# Sequence changes at a nanobody interface with the enamine deaminase RidA

The target was the enamine deaminase RidA from an alphaproteobacterium, and the binder was a nanobody; residues are numbered sequentially along each chain as shown.

Target sequence: MIEHLTFSDGPKRVGPFSHAVKSDTYLFVTGQMPTLENEPSKLVSNDIRDQTHQVIKNLSTVLKKSNVPWENIIFVRIYLVNFQDFDIVNKIYETYFSKDKLPARTCIGVTGLAVGASIEIDLIAKT

Starting binder sequence: DVQLVESGGGLVQPGGSLRLSCAASESISSDDVMAWYRQGPGEQRELVAVIFPSGTTRYADSVKGRFTISRDNAKNMVYLLMSNLRPEDTAVYYCNRDIFSPWGQGTQVTVSS

In silico complex, binder last:
Amino acid sequence: MIEHLTFSDGPKRVGPFSHAVKSDTYLFVTGQMPTLENEPSKLVSNDIRDQTHQVIKNLSTVLKKSNVPWENIIFVRIYLVNFQDFDIVNKIYETYFSKDKLPARTCIGVTGLAVGASIEIDLIAKT
Amino acid sequence: DVQLVESGGGLVQPGGSLRLSCAASESISSDDVMAWYRQGPGEQRELVAVIFPSGTTRYADSVKGRFTISRDNAKNMVYLLMSNLRPEDTAVYYCNRDIFSPWGQGTQVTVSS
């Protein structure tokens, strides 16, 4: 069974996508920008550290609304406009996970992200 | 794990002010986000204020213009300055570091009406 999840009180969607898609025991979460909850075109700030925290917060909101625990994340993809940010992003990212439950991960550099963001993250979790 | 201890609560009249303190048992990284939450009688815990590594701050609409979050990394302290307090601000206030940190005991703020 495939369920397309959208939440009226979730991070505002500005394009043709769901907040998440549930397929049997897997949840596929749409990539999140470091935007403010009610202002989908406004970044929290231009600082990469602030953006990393905010994008994680936005992912957490989608997981909570989907009734999926944070610890059920199995795969994470990180997209960076400036790959020199890799080390500071990793430093912040690791504070959100237990060392014995780290998800699989891909982190790559890209030429650009929506909203002028410096970071985007999507993930897959088990329901 | 960093232990966070809230203090500075008390009984105050409407219109009054309080400063809450959050002491960390060890250094708070300058790269951490820090926040204050509150839980009123029979209510869900809600975010009140957040301070980001850059110094950027965000506030719940109900407290904008009245509350100020700040941090002093050298002293491992986070503060919440509350002004023009209202009976609706009565709650236990909690300081927290991230979405997985355990909650402390909190500090009670009571605004008598």
């Amino acid at each position: 069974m495939i369920e397309h999840l959208t939440f009226s009180d979730g991070p505002k969607r500005v394009g043709p996508f769901s907040h998440a898609v549930k397929s049997d025991t897997y949840l596929f979460v749409t990539g999140q920008m470091p935007t403010l909850e009610n202002e989908p075109s406004k970044l929290v700030s231009n600082d990469i550290r602030d953006q990393t925290h905010q994008v994680i917060k936005n992912l957490s909101t989608v997981l909570k609304k989907s009734n999926v625990p944070w610890e059920n994340i199995i795969f994470v993809r990180i997209y960076l406009v400036n790959f020199q940010d890799f080390d500071i992003v990793n430093k912040i990212y690791e504070t959100y996970f237990s060392k014995d439950k780290l998800p699989a991960r891909t982190c790559i550099g890209v030429t650009g992200l929506a909203v002028g963001a410096s970071i985007e993250i999507d993930l897959i979790a088990k329901t | 794990d960093v232990q966070l201890v809230e203090s500075g609560g008390g009984l105050v009249q409407p219109g009054g002010s309080l400063r809450l303190s959050c002491a960390a048992s060890e250094s708070i990284s300058s790269d951490d986000v820090m926040a204050w939450y509150r839980q009123g009688p029979g209510e869900q815990r809600e975010l009140v204020a957040v301070i980001f590594p850059s110094g950027t701050t965000r506030y719940a609409d109900s407290v904008k213009g009245r509350f100020t979050i700040s941090r002093d990394n050298a002293k491992n302290m986070v503060y919440l300055l509350m002004s023009n307090l209202r009976p609706e601000d009565t709650a236990v206030y909690y300081c927290n570091r991230d979405i997985f940190s355990p909650w402390g005991q909190g500090t009670q703020v009571t605004v008598s009406s």

Both the structures and the outcomes below were computed, with each predicted complex judged at its interface; nothing was measured in the laboratory.

## Trial 1: Phe52Tyr, Ser54Leu and Arg58Gly

All three mutations fell in CDR2 of the binder. Phe52 had packed against the target's Val44, Asp50 and His53. Ser54 had touched Asp47 and hydrogen-bonded to Asp50 through both its backbone and its side chain, while Arg58 had lain against Leu36.

Predicted affinity fell sharply, and the starting design remained the current lead. The model could not place any of the three new side chains reliably. One plausible factor was Leu54, whose nonpolar side chain could not replace the serine's hydrogen bond to Asp50, but the three mutations were not separated.

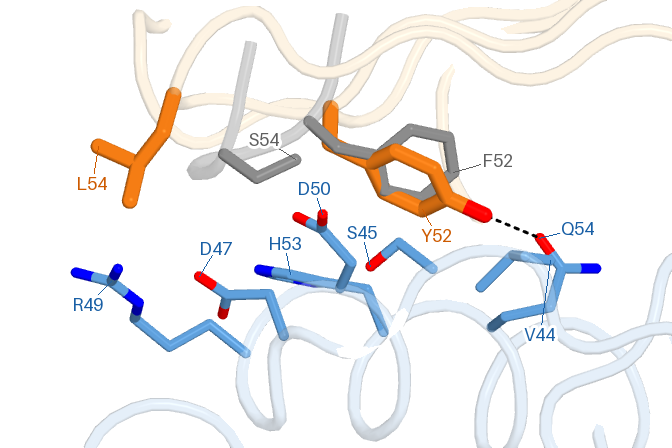
Close-up of Phe52Tyr and Ser54Leu, with the old side chains in gray, the new ones in orange and target residues, including Val44, Asp47, Asp50 and His53, in blue. Throughout, dashed lines are the polar contacts of just the one model drawn; the text goes by what most predictions agree on, which may be fewer bonds.

## Trial 2: Ser54Gly and Phe100Leu

The next pair joined CDR2 to CDR3. Ser54 still made its paired hydrogen bonds to the target's Asp50 and its contact with Asp47. Phe100, in CDR3, had packed on the target's Trp70 and Tyr96.

The modelled interface deteriorated badly, so neither mutation was kept. No dependable position emerged for Gly54 or Leu100. Glycine has no side chain with which to hydrogen-bond to Asp50, and leucine lacks the aromatic ring of phenylalanine; either loss may have contributed.

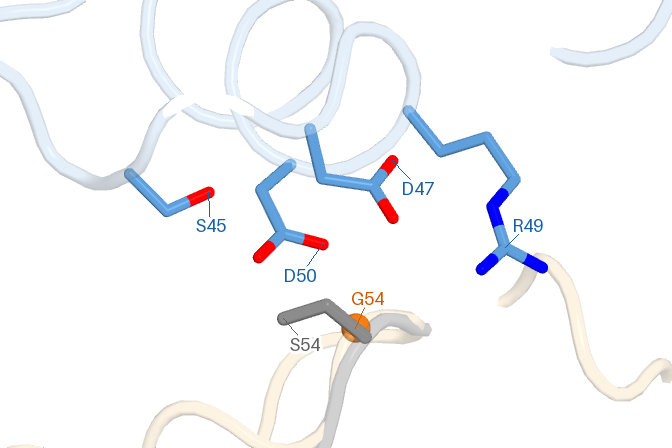
Close-up of Ser54Gly beside the target's Ser45, Asp47, Arg49 and Asp50.

## Trial 3: Ser29Arg and Val33Ala

Both mutations lay in CDR1. Ser29 had made only marginal contact with the target's Lys91, whereas Val33 had packed on His53.

The combination was predicted to be helpful, and the design carrying Arg29 and Ala33 became the current lead. Arg29 still made only slight contact, now with Lys91 and Thr95. Ala33 kept its packing on His53 and added a hydrogen bond from its backbone to that residue. The neighboring Asp31 also gained a contact with the target's Ile92. The smaller alanine may have allowed a closer approach to His53, though the trial did not isolate its effect from that of Arg29.

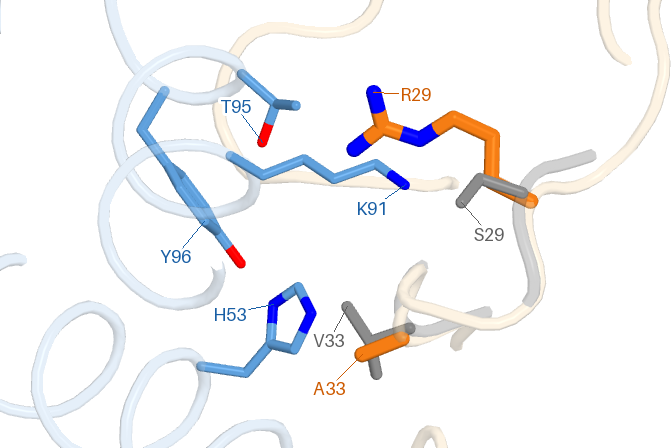
Close-up of Val33Ala and Ser29Arg, with the target's His53, Lys91, Thr95 and Tyr96.

## Trial 4: Ala33His and Ser54Ile

Here the new alanine was itself replaced, together with Ser54. Ala33 had been packing on the target's His53 and bonding to it through its backbone. Ser54 had retained its contact with Asp47 and its two hydrogen bonds to Asp50.

Predicted affinity dropped by a large margin, leaving the current lead unchanged. Neither replacement settled into a position that could be trusted. Histidine is much bulkier than alanine, and isoleucine cannot hydrogen-bond through its side chain, so size at one site and polarity at the other are both possible explanations.

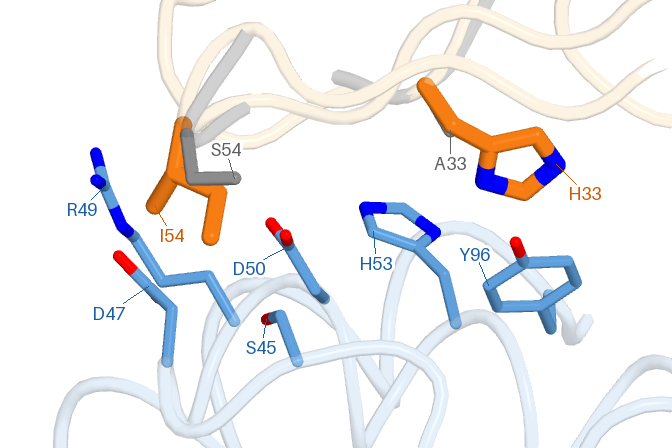
Close-up of Ser54Ile and Ala33His, laid onto the earlier design's pose, near the target's Asp47, Asp50 and His53.

## Trial 5: Phe52Leu and Phe100Tyr

Two phenylalanines were exchanged. In the current lead, Phe52 packed on the target's Val44, Asp50, His53 and Gln54, and Phe100 packed on Trp70 and Tyr96.

This pair was predicted to be strongly harmful and was dropped. In this case the new contacts could be read. Leu52 retained only Asp50, while Tyr100 still met both Trp70 and Tyr96. Elsewhere, the side chain of the binder's Arg58 lost a hydrogen bond to the backbone of the target's Val44. The smaller, non-aromatic Leu52 probably covered less of the surface, which would fit the shrunken contact set, although Tyr100 was not tested separately.

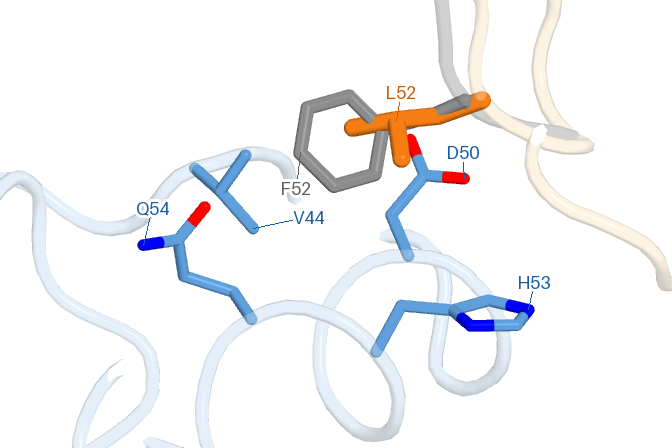
Close-up of Phe52Leu, with the target's Val44, Asp50, His53 and Gln54.

## Trial 6: Asp32Ser, Pro53Gln and Phe100Ile

This trial touched all three CDRs. Asp32 had only grazed the target's His53. Pro53 had packed on Arg49, Asp50 and His53, and Phe100 on Trp70 and Tyr96.

The modelled interface worsened severely, and the current lead stood. None of the three replacements could be located with confidence. Exchanging compact, nonpolar proline for longer, polar glutamine may have disturbed the packing around Arg49 and His53, but the contacts could not show which mutation mattered most.

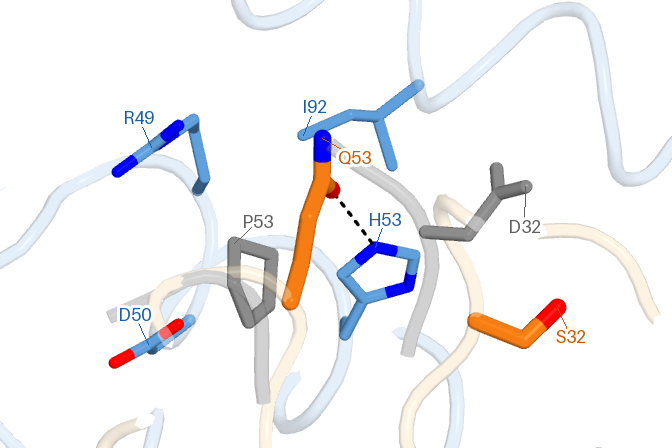
Close-up of Pro53Gln and Asp32Ser, with the target's Arg49, Asp50, His53 and Ile92.

## Trial 7: Pro53Asp and Thr56Arg

Both mutations were in CDR2. Pro53 had the same three partners on the target as before, Arg49, Asp50 and His53. Thr56 had made a hydrogen bond to Asp50.

A steep fall in predicted affinity followed, and both original residues stayed. The model gave no reliable placement for Asp53 or Arg56. Aspartate at position 53 introduced a negative charge near the target's Asp50, a likely source of repulsion, whereas Arg56 might have been expected to attract that same residue. The charges alone therefore did not settle the result.

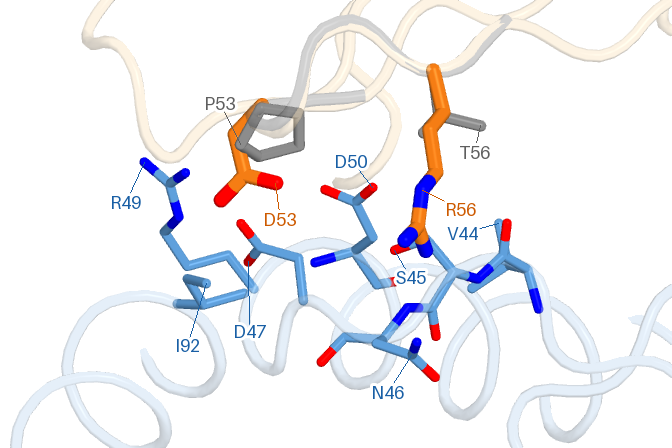
Close-up of Pro53Asp and Thr56Arg, laid onto the earlier design's pose, around the target's Val44, Arg49 and Asp50.

## Trial 8: Arg29Lys, Asp31Asn and Phe52Leu

Arg29 had contributed only weak contacts with the target's Lys91 and Thr95. Asp31 had done far more: it formed salt bridges with Arg49 and Lys91, packed on Arg49, Ile88 and Ile92, and hydrogen-bonded to His53 through its backbone. Phe52 had covered Val44, Asp50, His53 and Gln54.

The set was predicted to be very harmful and was not adopted. All three new residues lacked a trustworthy pose. Asparagine is close to aspartate in size but carries no charge, so losing the salt bridges to Arg49 and Lys91 was a probable contributor alongside the change at Phe52.

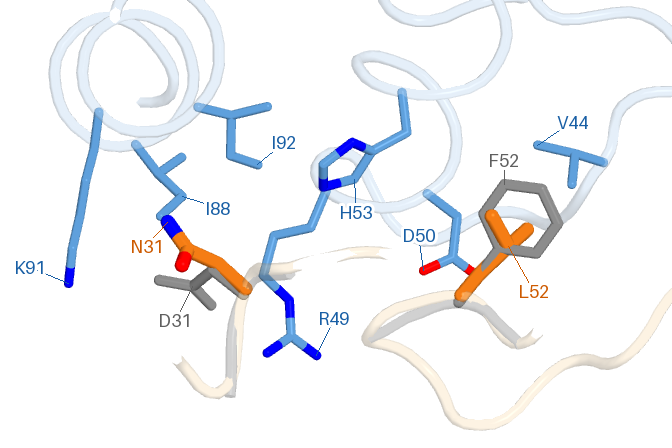
Close-up of Asp31Asn and Phe52Leu, laid onto the earlier design's pose, with the target's Arg49, Asp50, His53 and Lys91 among the residues drawn.

## Trial 9: Asp31Tyr and Phe52Ile

The same two anchor positions were altered again. Asp31 had supplied the salt bridges to the target's Arg49 and Lys91, and Phe52 the packing across Val44, Asp50, His53 and Gln54.

Predicted affinity again fell steeply, so the current lead kept both residues. Tyr31 and Ile52 could not be positioned with certainty. Tyrosine, though able to hydrogen-bond, has no negative charge to pair with Arg49 and Lys91, which may explain part of the loss; Ile52 could have added to it.

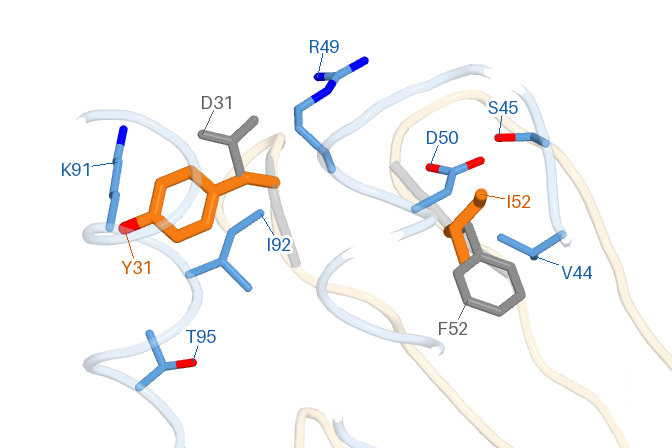
Close-up of Asp31Tyr and Phe52Ile, laid onto the earlier design's pose, near the target's Val44, Arg49, Asp50 and Lys91.

## Trial 10: Arg29Ser, Arg58Ile and Phe100Lys

The first mutation restored the serine originally found at position 29. Arg29 had made marginal contacts with the target's Lys91 and Thr95. Arg58 had packed on Leu36 and used its side chain to hydrogen-bond to the backbone of Val44. Phe100 had packed on Trp70 and Tyr96.

The modelled interface improved, and all three mutations passed into the current lead. Ser29 made slight contact with Lys91 alone. Ile58 kept the packing on Leu36 without the hydrogen bond, and Lys100 exchanged Trp70 for Thr95 while staying against Tyr96. A nonpolar isoleucine is a natural match for Leu36, which may have helped, but the gain belonged to the three mutations together.

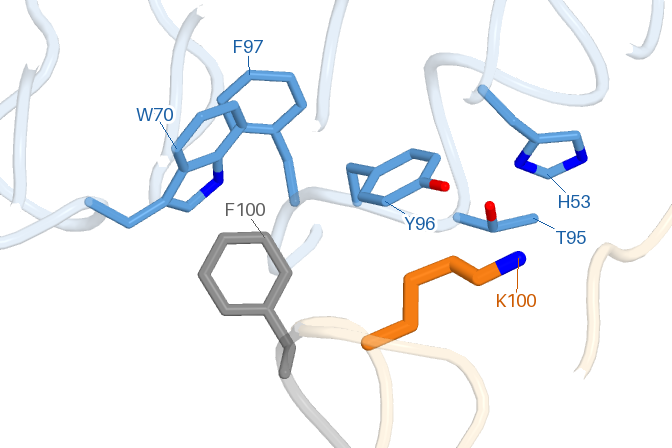
Close-up of Phe100Lys, with the target's His53, Trp70, Thr95, Tyr96 and Phe97.

## Trial 11: Asp31Gly and Pro53Leu

Asp31 still formed salt bridges with the target's Arg49 and Lys91, packed on Arg49 and Ile88, and bonded to His53 through its backbone. Pro53 rested on Arg49, Asp50 and His53.

The outcome was a large predicted loss, and neither mutation was retained. Gly31 and Leu53 both lacked a confident placement. Removing the charged side chain at position 31 would have abolished its salt bridges, a reasonable partial explanation; the effect of Leu53 could not be separated.

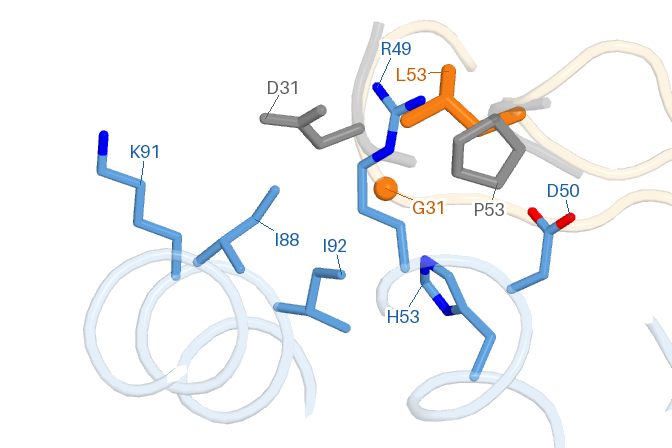
Close-up of Asp31Gly and Pro53Leu, with the target's Arg49, Asp50, His53 and Lys91 among the residues drawn.

## Trial 12: Ala33Leu and Ser54Tyr

Ala33 had packed on the target's His53 and hydrogen-bonded to it through its backbone. Ser54 had touched Asp47 and made backbone and side-chain hydrogen bonds to Asp50.

The modelled interface deteriorated markedly, and the current lead was unchanged. Neither Leu33 nor Tyr54 adopted a pose that could be relied on. Both side chains were larger than those they replaced, and crowding was a likely problem; the tyrosine's ability to hydrogen-bond evidently did not rescue the pair.

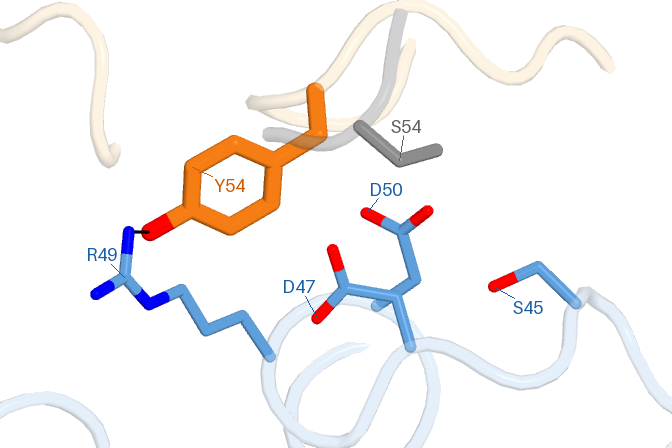
Close-up of Ser54Tyr, with the target's Ser45, Asp47, Arg49 and Asp50.

## Trial 13: Asp31Phe and Ser54Asn

This pair combined the salt-bridging Asp31, partner of the target's Arg49 and Lys91, with Ser54, which hydrogen-bonded to Asp50 and touched Asp47.

It was predicted to be severely harmful and was set aside. The new residues had no well-defined positions. Phenylalanine could not replace the negative charge of Asp31, which probably counted against the design. Asn54 remained polar but was larger than serine, and its separate effect was unknown.

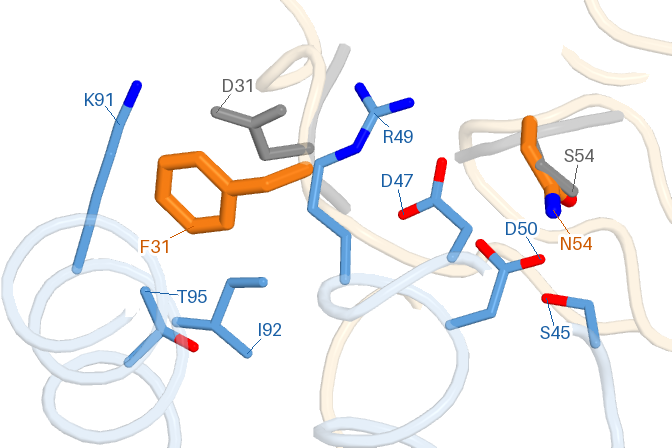
Close-up of Asp31Phe and Ser54Asn, laid onto the earlier design's pose, near the target's Asp47, Arg49, Asp50 and Lys91.

## Trial 14: Ser29Ile and Thr56Ile

Ser29 had scarcely reached the target's Lys91. Thr56 had hydrogen-bonded to Asp50.

Predicted affinity fell, though less drastically than in the preceding trial, and both original residues remained. Ile29 made no lasting contact with the target. Ile56 only skimmed Val44, Ser45 and Asp50. Its nonpolar side chain could not reproduce threonine's hydrogen bond to Asp50, the most likely reason visible in the contacts.

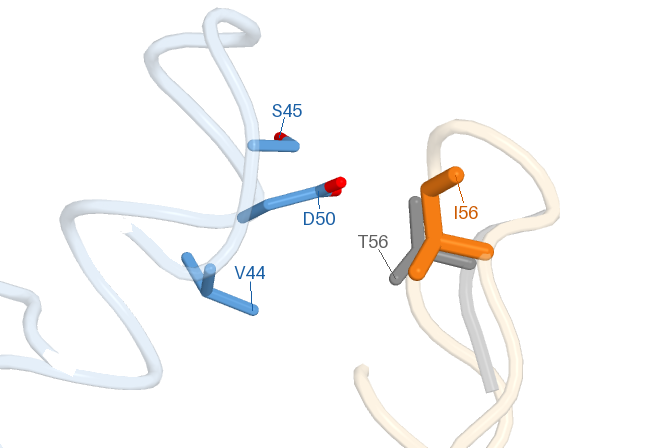
Close-up of Thr56Ile, with the target's Val44, Ser45 and Asp50.

## Trial 15: Phe52Gln, Ile58Asn and Lys100Leu

Phe52 had packed on the target's Val44, Asp50 and His53, Ile58 on Leu36, and Lys100 on Thr95 and Tyr96.

The combination was predicted to be harmful, and the current lead held. Gln52 kept Val44 and Asp50 but lost His53. Asn58 made only faint contact with Leu36 and Val44, while Leu100 packed on Trp70 and Tyr96 rather than Thr95. Replacing two nonpolar CDR2 side chains with polar ones probably weakened the packing there, although Leu100 may also have played a part.

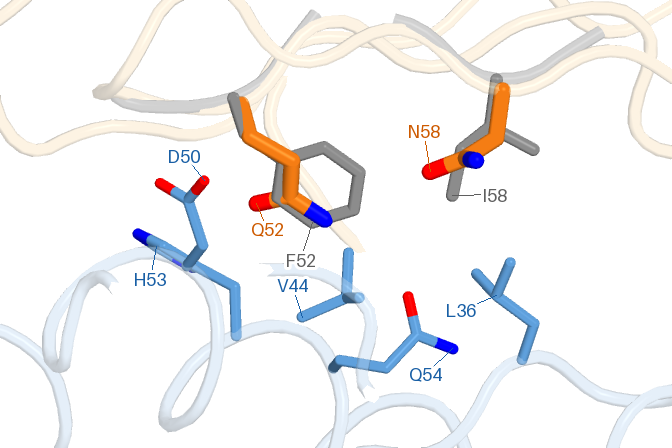
Close-up of Phe52Gln and Ile58Asn, with the target's Leu36, Val44, Asp50, His53 and Gln54.

## Trial 16: Asp31Gly, Ala33Gln and Lys100Met

Asp31 had held the target's Arg49 and Lys91 through salt bridges. Ala33 had packed on His53 and bonded to it through its backbone, and Lys100 had packed on Thr95 and Tyr96.

Predicted affinity collapsed, and none of the mutations was carried forward. All three replacements were left without a credible pose. The missing charge at position 31 again offered a plausible partial cause, but the larger Gln33 and uncharged Met100 were changed at the same time.

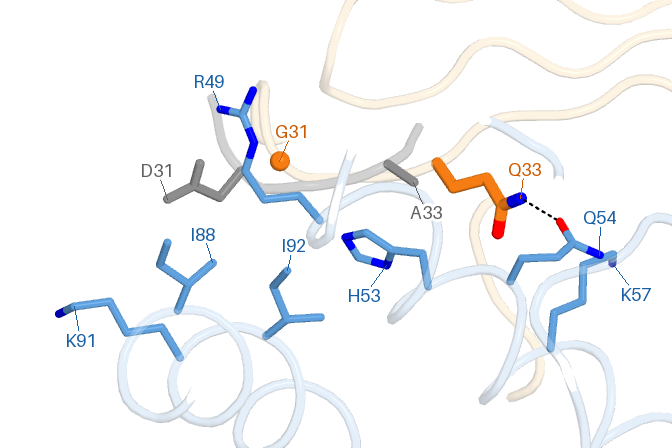
Close-up of Asp31Gly and Ala33Gln, with the target's Arg49, His53, Lys57 and Lys91 among the residues drawn.

## Trial 17: Asp98Asn and Ile99Phe

These neighbors sat in CDR3. Asp98 had formed a salt bridge with the target's Lys57, and Ile99 had packed on Trp70 and Tyr96.

The pair was predicted to be helpful, and both mutations entered the current lead. Asn98 hydrogen-bonded to Thr95 and packed on Tyr96, while Phe99 moved its packing to Lys57. The side chain of Lys100 gained a hydrogen bond to the backbone of Thr95, but Ala33 lost its backbone hydrogen bond to His53. The new polar contacts at Thr95 may have outweighed the lost salt bridge and backbone bond; the two mutations were not tested apart.

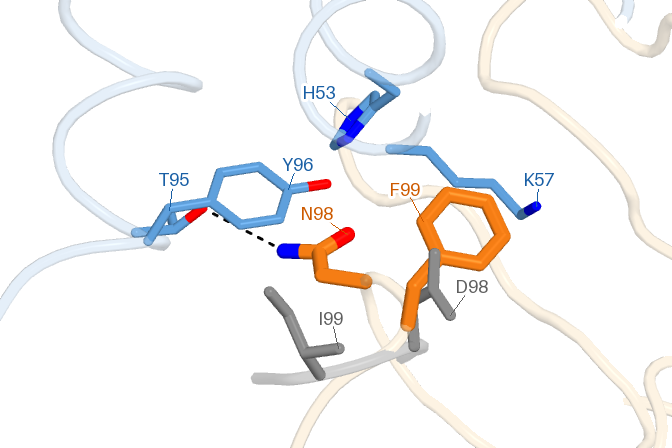
Close-up of Ile99Phe and Asp98Asn, with the old binder laid onto the new pose, near the target's His53, Lys57, Thr95 and Tyr96.

## The overall best design

The last current lead was the overall best, with a predicted affinity far above that of the starting design. It differed from the start by Val33Ala, Arg58Ile, Asp98Asn, Ile99Phe and Phe100Lys; position 29 had returned to serine.

Final binder sequence: DVQLVESGGGLVQPGGSLRLSCAASESISSDDAMAWYRQGPGEQRELVAVIFPSGTTIYADSVKGRFTISRDNAKNMVYLLMSNLRPEDTAVYYCNRNFKSPWGQGTQVTVSS

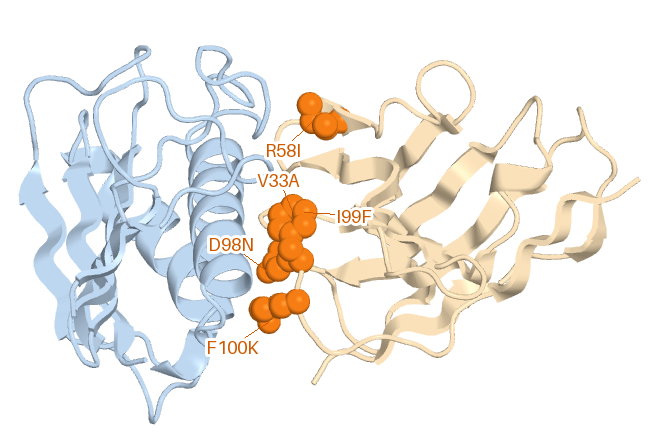
The whole final complex, with the target in pale blue, the binder in pale orange and the side chains that differ from the start as orange spheres.

## What this target wants from a binder

The predictions favored a negatively charged residue at position 31, where Asp31 paired with the target's Arg49 and Lys91. Every uncharged replacement belonged to a much poorer design, though always alongside other mutations. At position 33 they favored small alanine against His53; histidine, leucine and glutamine all appeared in strongly unfavorable combinations.

In CDR2, the predictions favored keeping aromatic Phe52 over Val44, Asp50 and His53, compact Pro53 beside Arg49, and small, polar Ser54 at Asp50. No replacement at these three sites appeared in an improved design, but none was tested alone. Thr56 was best kept for its hydrogen bond to Asp50. Nonpolar Ile58 suited Leu36, whereas glycine and asparagine there accompanied losses.

CDR3 was more adaptable. Asn98, Phe99 and Lys100 together engaged Lys57, Thr95 and Tyr96 in the best model. Lys100 was part of an improvement, while leucine, isoleucine, tyrosine and methionine at that position appeared only in poorer combinations. Position 29 made little contact whichever residue it held, so its preference remained unresolved.

For further designs, the predictions favor preserving the charge at position 31 and the CDR2 contacts with Asp50, avoiding bulk at position 33, and exploring CDR3 around Thr95 and Tyr96. Testing single mutations would show which parts of the successful combinations matter.